Target: IrrE N-terminal-like domain-containing protein from Corynebacterium, MTITTTDPEAYARENNIAVDDHHGGEKGRRHPDGSITLRSDLGPIARRCTLAHELGHHTYGHQPTANQVLHNRQERRADEYAARMLIDPDAYQEAEAQYGPHVGAIAWALGVTRHLVEVWRAMVHTTPHKITVRN

Starting minibinder: MSEAERRAKERFRANLRRLAEGRLSPEERRAALAEIRPLLDGSLYPDDDPEMEELSEELRRILAR

Computed backbone of the complex, before any changes:
């Protein structure tokens, strides 16, 4: 079972999640009122990937934590959410077949960051016959 | 930006110009793409480098023609 790829900006709009810009600091922020801000200097690809990551936090209801183990798990889950939202398995297979197993070339072909390609690969290698939404 | 980073971006642009002109033999085209691939895969640039996004998008446009 797979999540169909989608446009994060459209998803936010359809679900009444406010998305605005901020200056400096981290690439994306979640605010107590449920809104998201993205750093204004991001290019289109980085913006899309960052928004998808923040939507992952939103969807899972993640709260800020001082517990580093929990924080790292939250980040991993948000990254996995973004990879599932933005990377179509068939498109990945076609890109790899056409350009080779090179992270940068695949990221370029799919219009995502190299980091998300690495995340997607790790998910597939862990459970290659099944990719599911977790709780 | 480092001098190595600047030179790498200049090489990327030079190969884009060669590809865009469409005068390369199949072997020369393969060589130009082979020079670009390490620039896409390397760690010379952060994932969110706006210039690299622009260059990468131009490459996509050229190859789609």
């Amino acid at each position: 079972m797979t999540i169909t790829t989608t446009d994060p900006e459209a998803y936010a709009r359809e679900n009444n999640i406010a998305v605005d810009d901020h200056h400096g600091g981290e690439k994306g922020r979640r605010h107590p009122d449920g809104s998201i801000t993205l750093r204004s200097d991001l290019g289109p690809i980085a913006r899309r990937c960052t928004l998808a990551h923040e939507l992952g936090h939103h969807t899972y209801g993640h709260q800020p934590t001082a517990n580093q183990v929990l924080h790292n798990r939250q980040e991993r889950r948000a990254d996995e959410y973004a990879a599932r939202m933005l990377i179509d398995p068939d498109a990945y297979q076609e890109a790899e077949a056409q350009y080779g197993p090179h992270v940068g070339a695949i990221a370029w072909a799919l219009g995502v960051t190299r980091h998300l390609v690495e995340v997607w690969r790790a998910m597939v290698h862990t459970t290659p016959h099944k990719i599911t939404v977790r709780n | 930006m480092s001098e190595a980073e600047r030179r790498a971006k200049e090489r990327f642009r030079a190969n884009l110009r060669r590809l865009a002109e469409g005068r390369l033999s199949p072997e020369e085209r393969r060589a130009a793409l082979a020079e670009i691939r390490p620039l896409l895969d390397g760690s010379l640039y952060p994932d969110d480098d706006p210039e690299m996004e622009e260059l990468s998008e131009e490459l996509r446009r050229i190859l789609a023609r």

The structures and the effects on binding described here all come from a computer model's predictions; they are reasonable guesses, and none was measured in a laboratory.

## Mutant 1: Leu40→Phe and Gly42→Thr

Each mutant was compared with the incumbent, the best design so far, which at first was the starting design. Leu40, on the binder's helix 2, packed against the target's Gly104 and Trp108. Gly42, in the loop that follows, hydrogen-bonded to the target's Arg114 through its backbone.

The pair of changes was predicted to be harmless, and the incumbent stayed. Phe40 packed against the same two target residues and Thr42 kept the backbone bond, although the binder's Asp41 lost a hydrogen bond to the backbone of the target's Ala105. Phe is nonpolar like Leu, which may be why it served about as well.

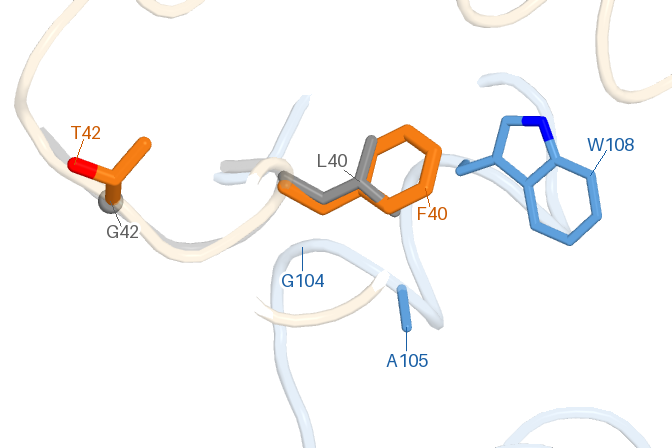
Leu40→Phe and Gly42→Thr near the target's Gly104, Ala105 and Trp108, with the old side chains in gray, the new ones in orange and the target's residues in blue. Dashes in these pictures mark polar contacts in a single prediction; a bond that most other predictions lack is treated as absent in the text.

## Mutant 2: Met52→Tyr

Met52 sits near the start of the binder's helix 3 and had no lasting contact with the target. The change put a large aromatic side chain there.

It was predicted to be harmful, though not drastically so, and the incumbent stayed. The model no longer settled on a definite way for the two proteins to dock, so there were no new contacts to read. The old contacts don't explain the result either, since Met52 had none to lose.

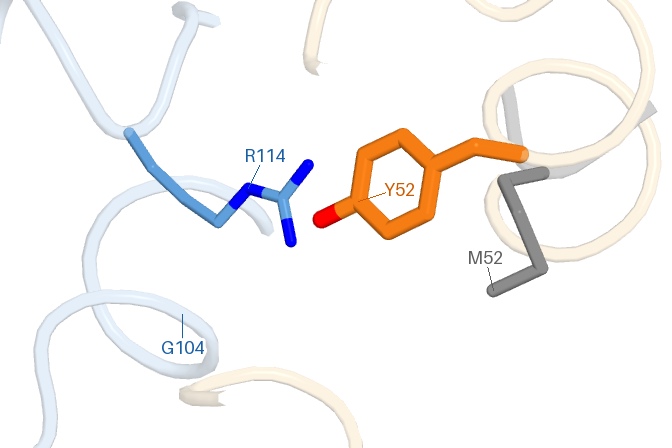
Met52→Tyr, with the target's Gly104 and Arg114.

## Mutant 3: Leu40→Met

This change returned to Leu40, which packed against the target's Gly104 and Trp108, and replaced it with another nonpolar side chain.

The prediction was again harmless, with no real difference from the incumbent, which stayed. Met40 held on to Gly104 and Trp108 and also touched Ala105. Both side chains are nonpolar and similar in size, so a near tie is unsurprising.

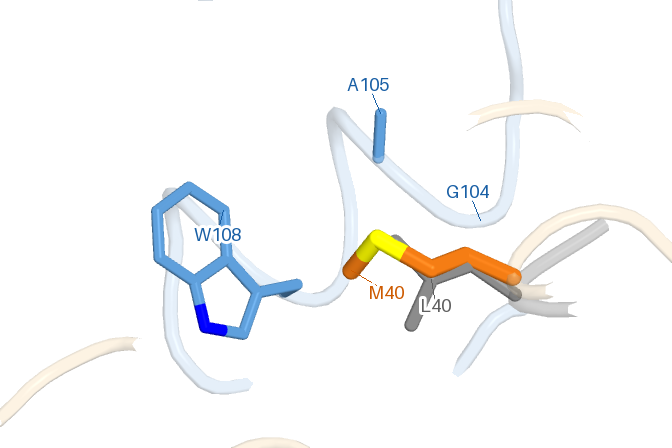
Leu40→Met beside the target's Gly104, Ala105 and Trp108.

## Mutant 4: Ser56→Tyr

Ser56, on helix 3, hydrogen-bonded through its backbone to the target's Trp108, while its small side chain made no contact of its own.

The change was predicted to be helpful, and this mutant became the incumbent. Tyr56 kept the backbone bond and also packed against Trp108. The likely reason is that a large aromatic side chain offers Trp108 more surface than Ser can.

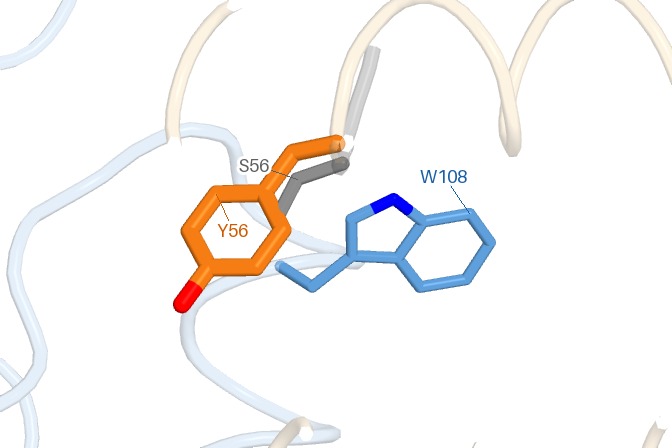
Ser56→Tyr at the target's Trp108.

## Mutant 5: Tyr45→Ile and Tyr56→Gln

Tyr45, in the loop between helices 2 and 3, hydrogen-bonded to the target's Arg114 through its backbone. Tyr56 both packed against Trp108 and bonded to it through its backbone.

Together the changes were predicted to be helpful, and both were carried forward in the new incumbent. Ile45 kept its backbone bond, and Gln56 kept both of its contacts. Elsewhere, the binder's Arg60 now packed against Trp108, while Leu40 lost touch with Ala105. These small shifts don't show which change helped, but they suggest that position 56 can cover Trp108 without an aromatic ring.

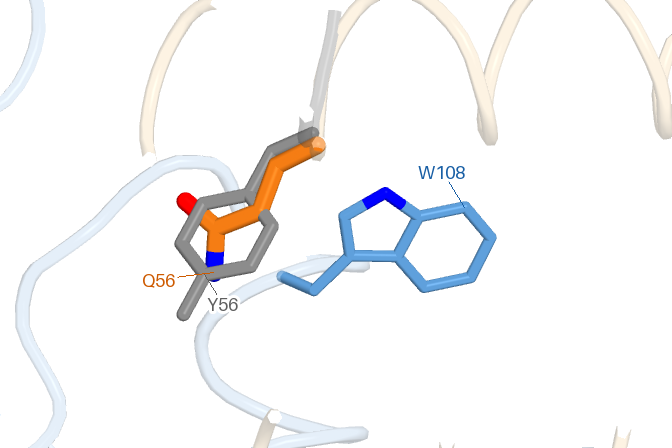
Tyr56→Gln at the target's Trp108.

## Mutant 6: Glu53→Ser

Glu53, near the start of helix 3, packed against the target's Gly43 and Ile45. Its side chain also hydrogen-bonded to the backbone of Ile45 and Ala46.

The change was predicted to be strongly harmful, and the incumbent stayed. No dependable docked arrangement remained from which to read contacts. Ser is shorter and uncharged, so it probably could not reach the places that Glu had held.

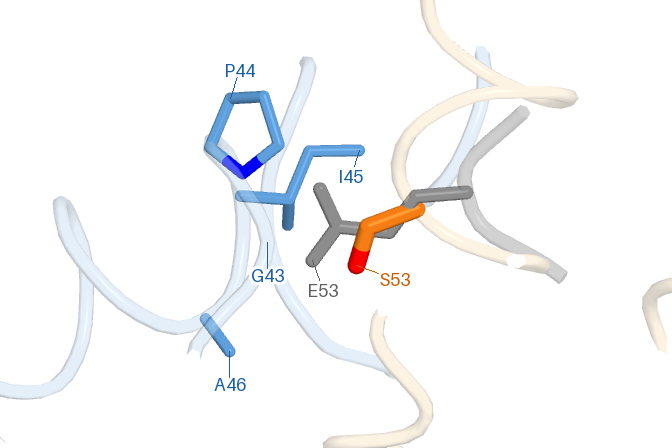
Glu53→Ser near the target's Gly43, Pro44, Ile45 and Ala46.

## Mutant 7: Glu53→Ile

The same Glu53, with its packing on Gly43 and Ile45 and its side-chain bonds to the backbone of Ile45 and Ala46, was next replaced by a bulkier, nonpolar residue.

This too was predicted to be strongly harmful, and the incumbent was kept. Once more the model gave no trustworthy pose. Ile has bulk, but its side chain cannot hydrogen-bond, which suggests that filling space is not enough here.

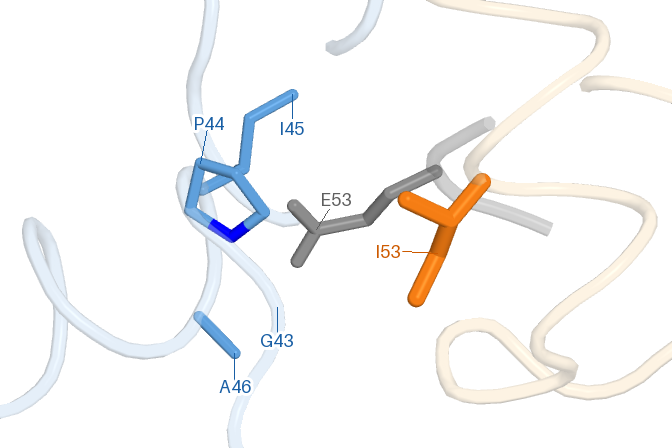
Glu53→Ile near the target's Gly43, Pro44, Ile45 and Ala46.

## Mutant 8: Leu40→Ala, Asp41→Glu, Pro46→Thr and Asp47→Glu

Leu40 packed against Gly104 and Trp108 and bonded to Arg114 through its backbone. Asp41, at the end of helix 2, packed against His102 and Gly104, and its side chain bonded to the backbone of Gly104 and Ala105. In the loop, Pro46 only grazed Arg114. Asp47 packed against Thr113 and Arg114, bonded to the backbone of Arg114 and His115, and formed a salt bridge with Arg114.

The set was predicted to be strongly harmful, so none of it was kept. The binder shifted on the target. Ala40 touched only Trp108, Glu41 packed against Ala105 and bonded to Arg114 through its backbone, Thr46 touched nothing lasting, and Glu47 kept only Thr113. New contacts with Pro44 and Ile45 did not make up for this. Glu carries the same charge as Asp but is longer, so size may matter as well as charge, though four simultaneous changes cannot be told apart.

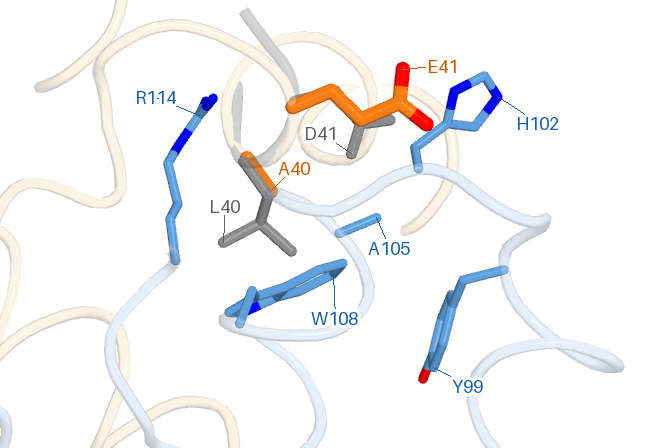
Leu40→Ala and Asp41→Glu, with the old binder laid onto the new pose, near the target's Tyr99, His102, Ala105, Trp108 and Arg114.

## Mutant 9: Arg37→Ile, Pro38→Arg, Leu40→Met and Met52→Tyr

Arg37, on helix 2, packed against the target's His102. Its neighbor Pro38 had no lasting contact, and neither did Met52. Leu40 packed against Gly104 and Trp108, with a backbone bond to Arg114.

The combination was predicted to be helpful, and all four changes entered the new incumbent. Ile37 touched both His102 and Ala105, Met40 kept all of Leu40's contacts, and Tyr52 packed against Arg114. Arg38 still touched nothing, while Asp41 gained a side-chain bond to the backbone of Val103. Nonpolar Ile may suit the small, nonpolar Ala105, but the gain belongs to the set. Tyr52 alone had looked harmful in an earlier design, so its effect seems to depend on its surroundings.

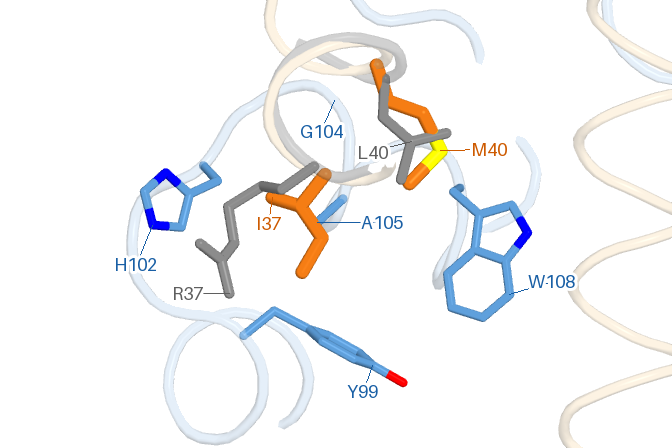
Arg37→Ile and Leu40→Met near the target's Tyr99, His102, Gly104, Ala105 and Trp108.

## Mutant 10: Tyr52→Phe, Glu53→Gln, Leu59→Arg and Arg60→Tyr

All four changes fell on helix 3. Tyr52 packed against Arg114, and Glu53 held Gly43, Ile45 and the backbone of Ile45 and Ala46. Farther along, Leu59 packed against Trp108, as did Arg60, whose side chain also bonded to that residue's backbone.

The set was predicted to be strongly harmful, and the incumbent stayed. No reliable pose survived, so no new contacts could be read. Gln is close to Glu in size but lacks its charge, which may have contributed; the other three changes could equally be to blame.

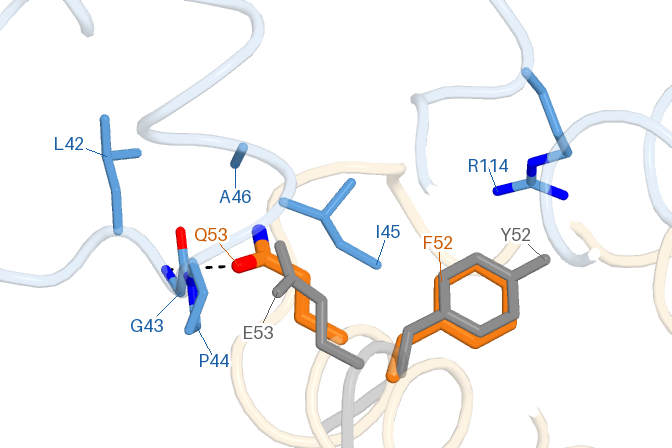
Tyr52→Phe and Glu53→Gln near the target's Leu42, Gly43, Pro44, Ile45, Ala46 and Arg114.

## Mutant 11: Asp47→Thr and Gln56→Gly

Asp47 packed against Thr113 and Arg114, bonded to the backbone of Arg114 and His115, and paired its charge with Arg114. Gln56 packed against Trp108 and bonded to it through its backbone.

The two changes were predicted to be harmful, and the incumbent stayed. Thr47 made no lasting contact. Gly56 kept the backbone bond but not the packing. Nearby, Ile45 lost its bond to Arg114, and Asp48 lost both its packing on Lys27 and its salt bridge with Arg39. Thr has no charge to pair with Arg114, a probable part of the loss, although the two changes were not separated.

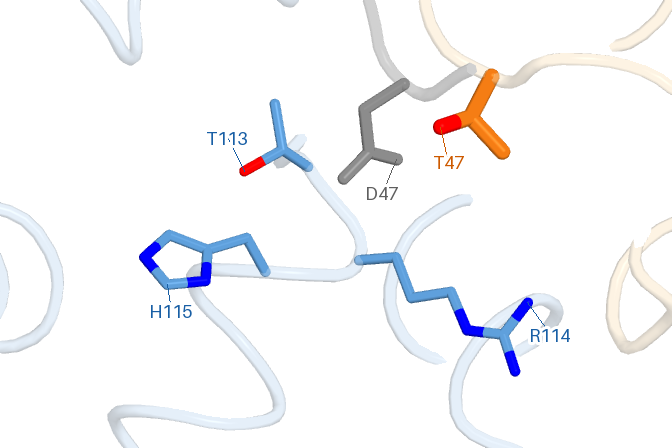
Asp47→Thr near the target's Thr113, Arg114 and His115.

## Mutant 12: Leu44→Glu

Leu44 lies in the loop between helices 2 and 3 and had no lasting contact with the target. The change replaced a nonpolar side chain with a charged one.

It was predicted to be harmless, neither better nor worse than the incumbent, which stayed. Glu44 made no lasting contact either, so there was probably little at this position for the change to disturb.

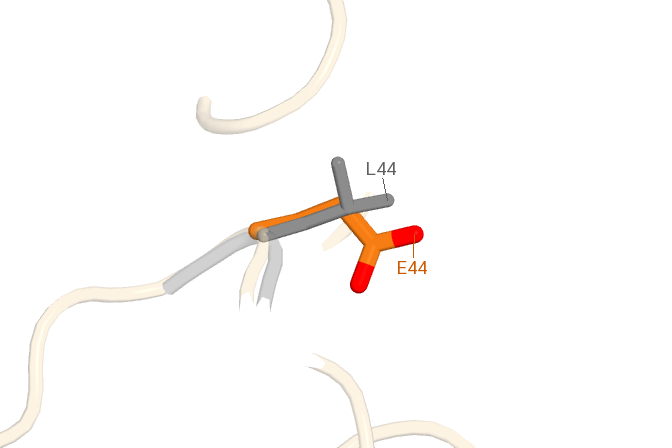
Leu44→Glu, with no target residue close enough to be drawn.

## Mutant 13: Gly42→Asn

Gly42 bonded to the target's Arg114 through its backbone. The change added a polar side chain.

The outcome was predicted to be harmless, and the incumbent stayed. Asn42 kept the backbone bond, and Tyr52 gained a hydrogen bond to Arg114, yet the design was not expected to bind better. A bond made by the backbone can survive a change of side chain, which probably explains the tolerance.

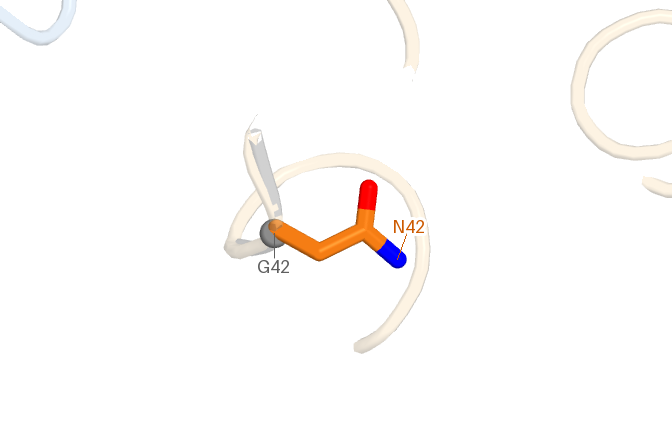
Gly42→Asn, with no target residue close enough to be drawn.

## Mutant 14: Asp41→Ile and Glu53→Asp

Asp41 packed against His102, and its side chain bonded to the backbone of Val103 and Gly104. Glu53 packed against Gly43 and Ile45 and bonded to the backbone of Ile45 and Ala46.

This pair was predicted to be strongly harmful, and the incumbent stayed. The docked arrangement became too uncertain to read. Ile41 cannot hydrogen-bond through its side chain, and Asp53 keeps the charge of Glu on a shorter side chain; either could have done the damage.

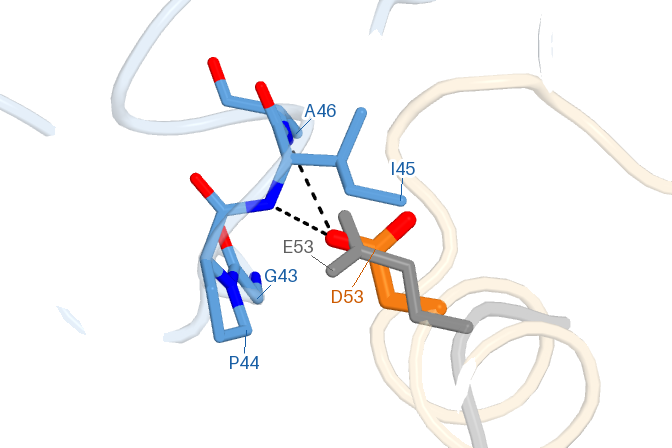
Glu53→Asp near the target's Gly43, Pro44, Ile45 and Ala46.

## Mutant 15: Arg18→Ala

Arg18 is on helix 1 and had no lasting contact with the target. The change removed a long, charged side chain.

It was predicted to be harmless, and the incumbent stayed. Ala18 touched nothing either, which fits a position away from the interface.

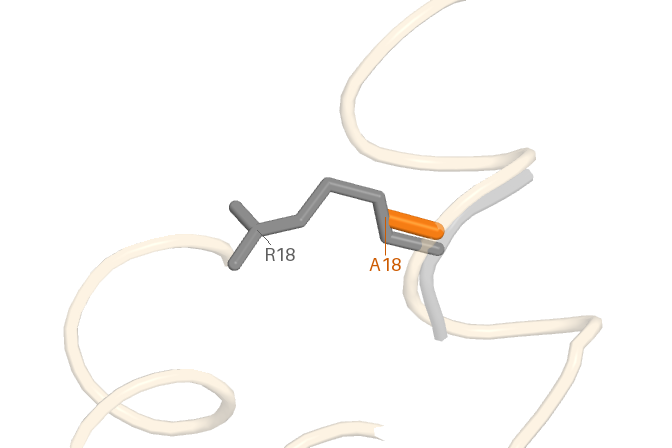
Arg18→Ala, with no target residue close enough to be drawn.

## Mutant 16: Leu39→Phe, Met40→Arg, Gln56→Tyr and Arg60→Leu

Leu39 only brushed Arg114. Met40 packed against Gly104 and Trp108, with a backbone bond to Arg114. Gln56 packed against Trp108 and bonded to it through its backbone, and Arg60 packed there too while its side chain bonded to Trp108's backbone.

Together these changes were predicted to be strongly harmful, and the incumbent stayed. Phe39 had no lasting contact, and Arg40 lost Trp108. Tyr56 and Leu60 still packed against Trp108, but both lost their hydrogen bonds. Ile37 also let go of Ala105, Gly42 of Arg114 and Leu59 of Trp108. Charged Arg40 was probably a poor substitute for nonpolar Met beside Trp108, but no single change can be blamed.

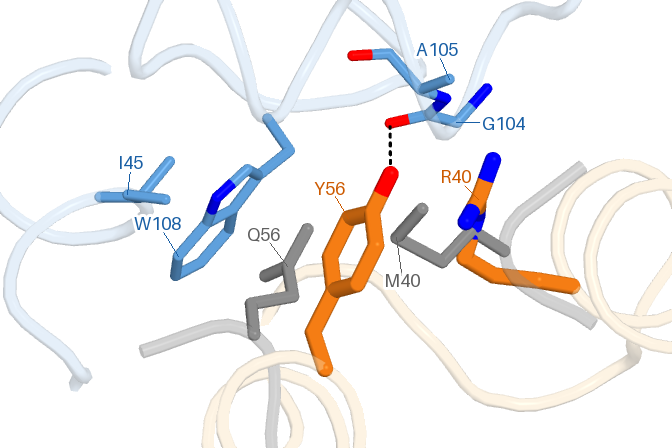
Met40→Arg and Gln56→Tyr near the target's Ile45, Gly104, Ala105 and Trp108.

## Mutant 17: Ile45→Val and Pro50→Gly

Ile45 bonded to Arg114 through its backbone. Pro50, at the start of helix 3, made only slight contact with the target's Asp41.

The pair was predicted to be harmful, and the incumbent stayed. Val45 kept its backbone bond, while Gly50 touched nothing lasting. Ser43 gained a backbone bond to Arg114, but Met40 and Gly42 lost theirs, and Tyr52 no longer packed against that residue. The grip on Arg114 had been rearranged, but the contacts don't show which change was responsible.

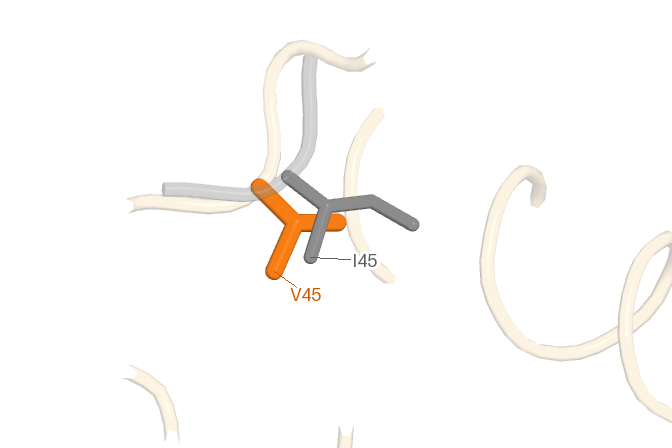
Ile45→Val, with no target residue close enough to be drawn.

## Mutant 18: Met1→Glu

Met1, the first residue of the binder, had no lasting contact with the target. The change gave it a negative charge.

It was predicted to be harmless, and the incumbent stayed. Glu1 made no lasting contact, so the interface was probably left much as it was.

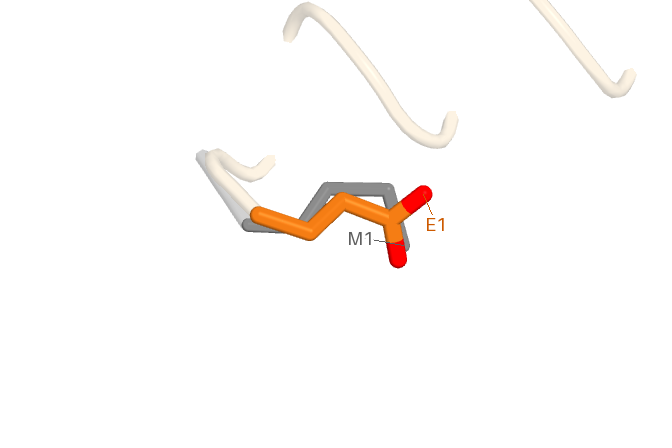
Met1→Glu, with no target residue close enough to be drawn.

## Mutant 19: Asp47→His

Asp47 packed against Thr113 and Arg114, bonded to the backbone of Arg114 and His115, and formed a salt bridge with Arg114. Here it was changed alone.

The change was predicted to be strongly harmful, and the incumbent stayed. The model offered no pose firm enough to show what His47 touched. His lacks the negative charge that Asp had offered to Arg114, which is the likeliest reason.

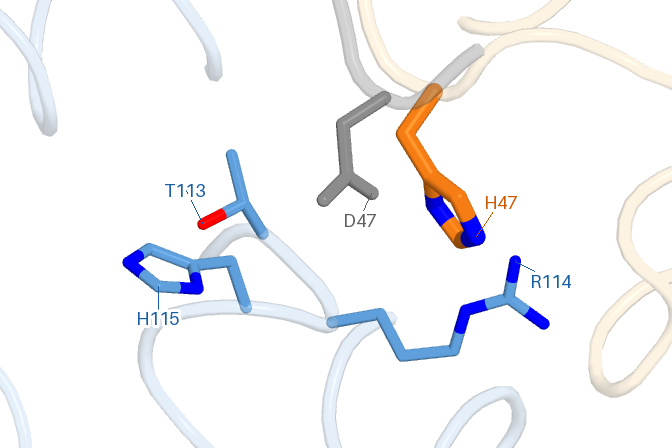
Asp47→His near the target's Thr113, Arg114 and His115.

## The best design

The overall best was Mutant 9, predicted to be a large improvement on the starting design. It carried Arg37→Ile, Pro38→Arg, Leu40→Met, Tyr45→Ile, Met52→Tyr and, by way of Tyr, Ser56→Gln.

Final sequence: MSEAERRAKERFRANLRRLAEGRLSPEERRAALAEIIRLMDGSLIPDDDPEYEELQEELRRILAR

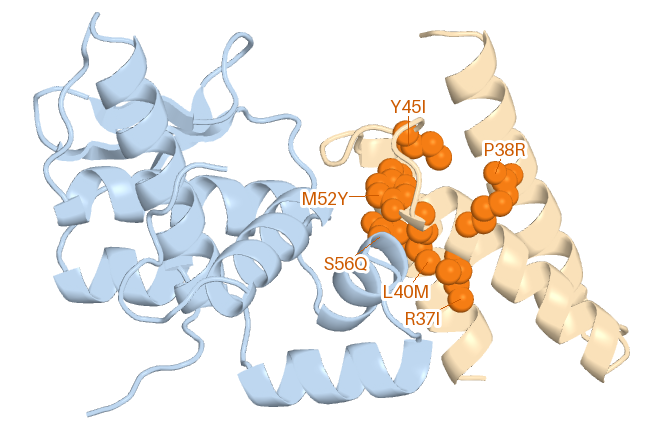
The whole final complex, with the target in pale blue, the binder in pale orange and the side chains that differ from the start as orange spheres.

## What this target wants from a binder

The predictions favor acidic side chains of the right length at two positions above all. Glu53 reaches the target's Gly43 to Ala46 stretch, and Ser or Ile alone cost the design its pose; Gln and Asp also failed, but in company. Asp47 answers Arg114, and His alone was strongly harmful, while Thr and Glu appeared only in losing groups. Asp41 seems to deserve the same care, though it was never changed alone.

Around Trp108, the predictions favor broad packing from helices 2 and 3. Position 40 accepted Leu, Met or Phe, whereas Ala and Arg appeared only in strongly harmful sets. At position 56, Tyr improved on Ser, and Gln then served well; Gly came with a loss, and so did a return to Tyr, each time alongside other changes. Leu59 and Arg60 are best kept, on less certain evidence. Ile37 and Tyr52 belong to the best design, but their separate worth is unproven.

Positions 42 and 45 meet Arg114 through the backbone. Position 42 tolerated different side chains; position 45 was changed only in pairs. Positions 1, 18 and 44 tolerated change but offered no gain. What to avoid, then, is trading away the acidic residues facing the target's backbone and Arg114, or putting a small or charged side chain at position 40.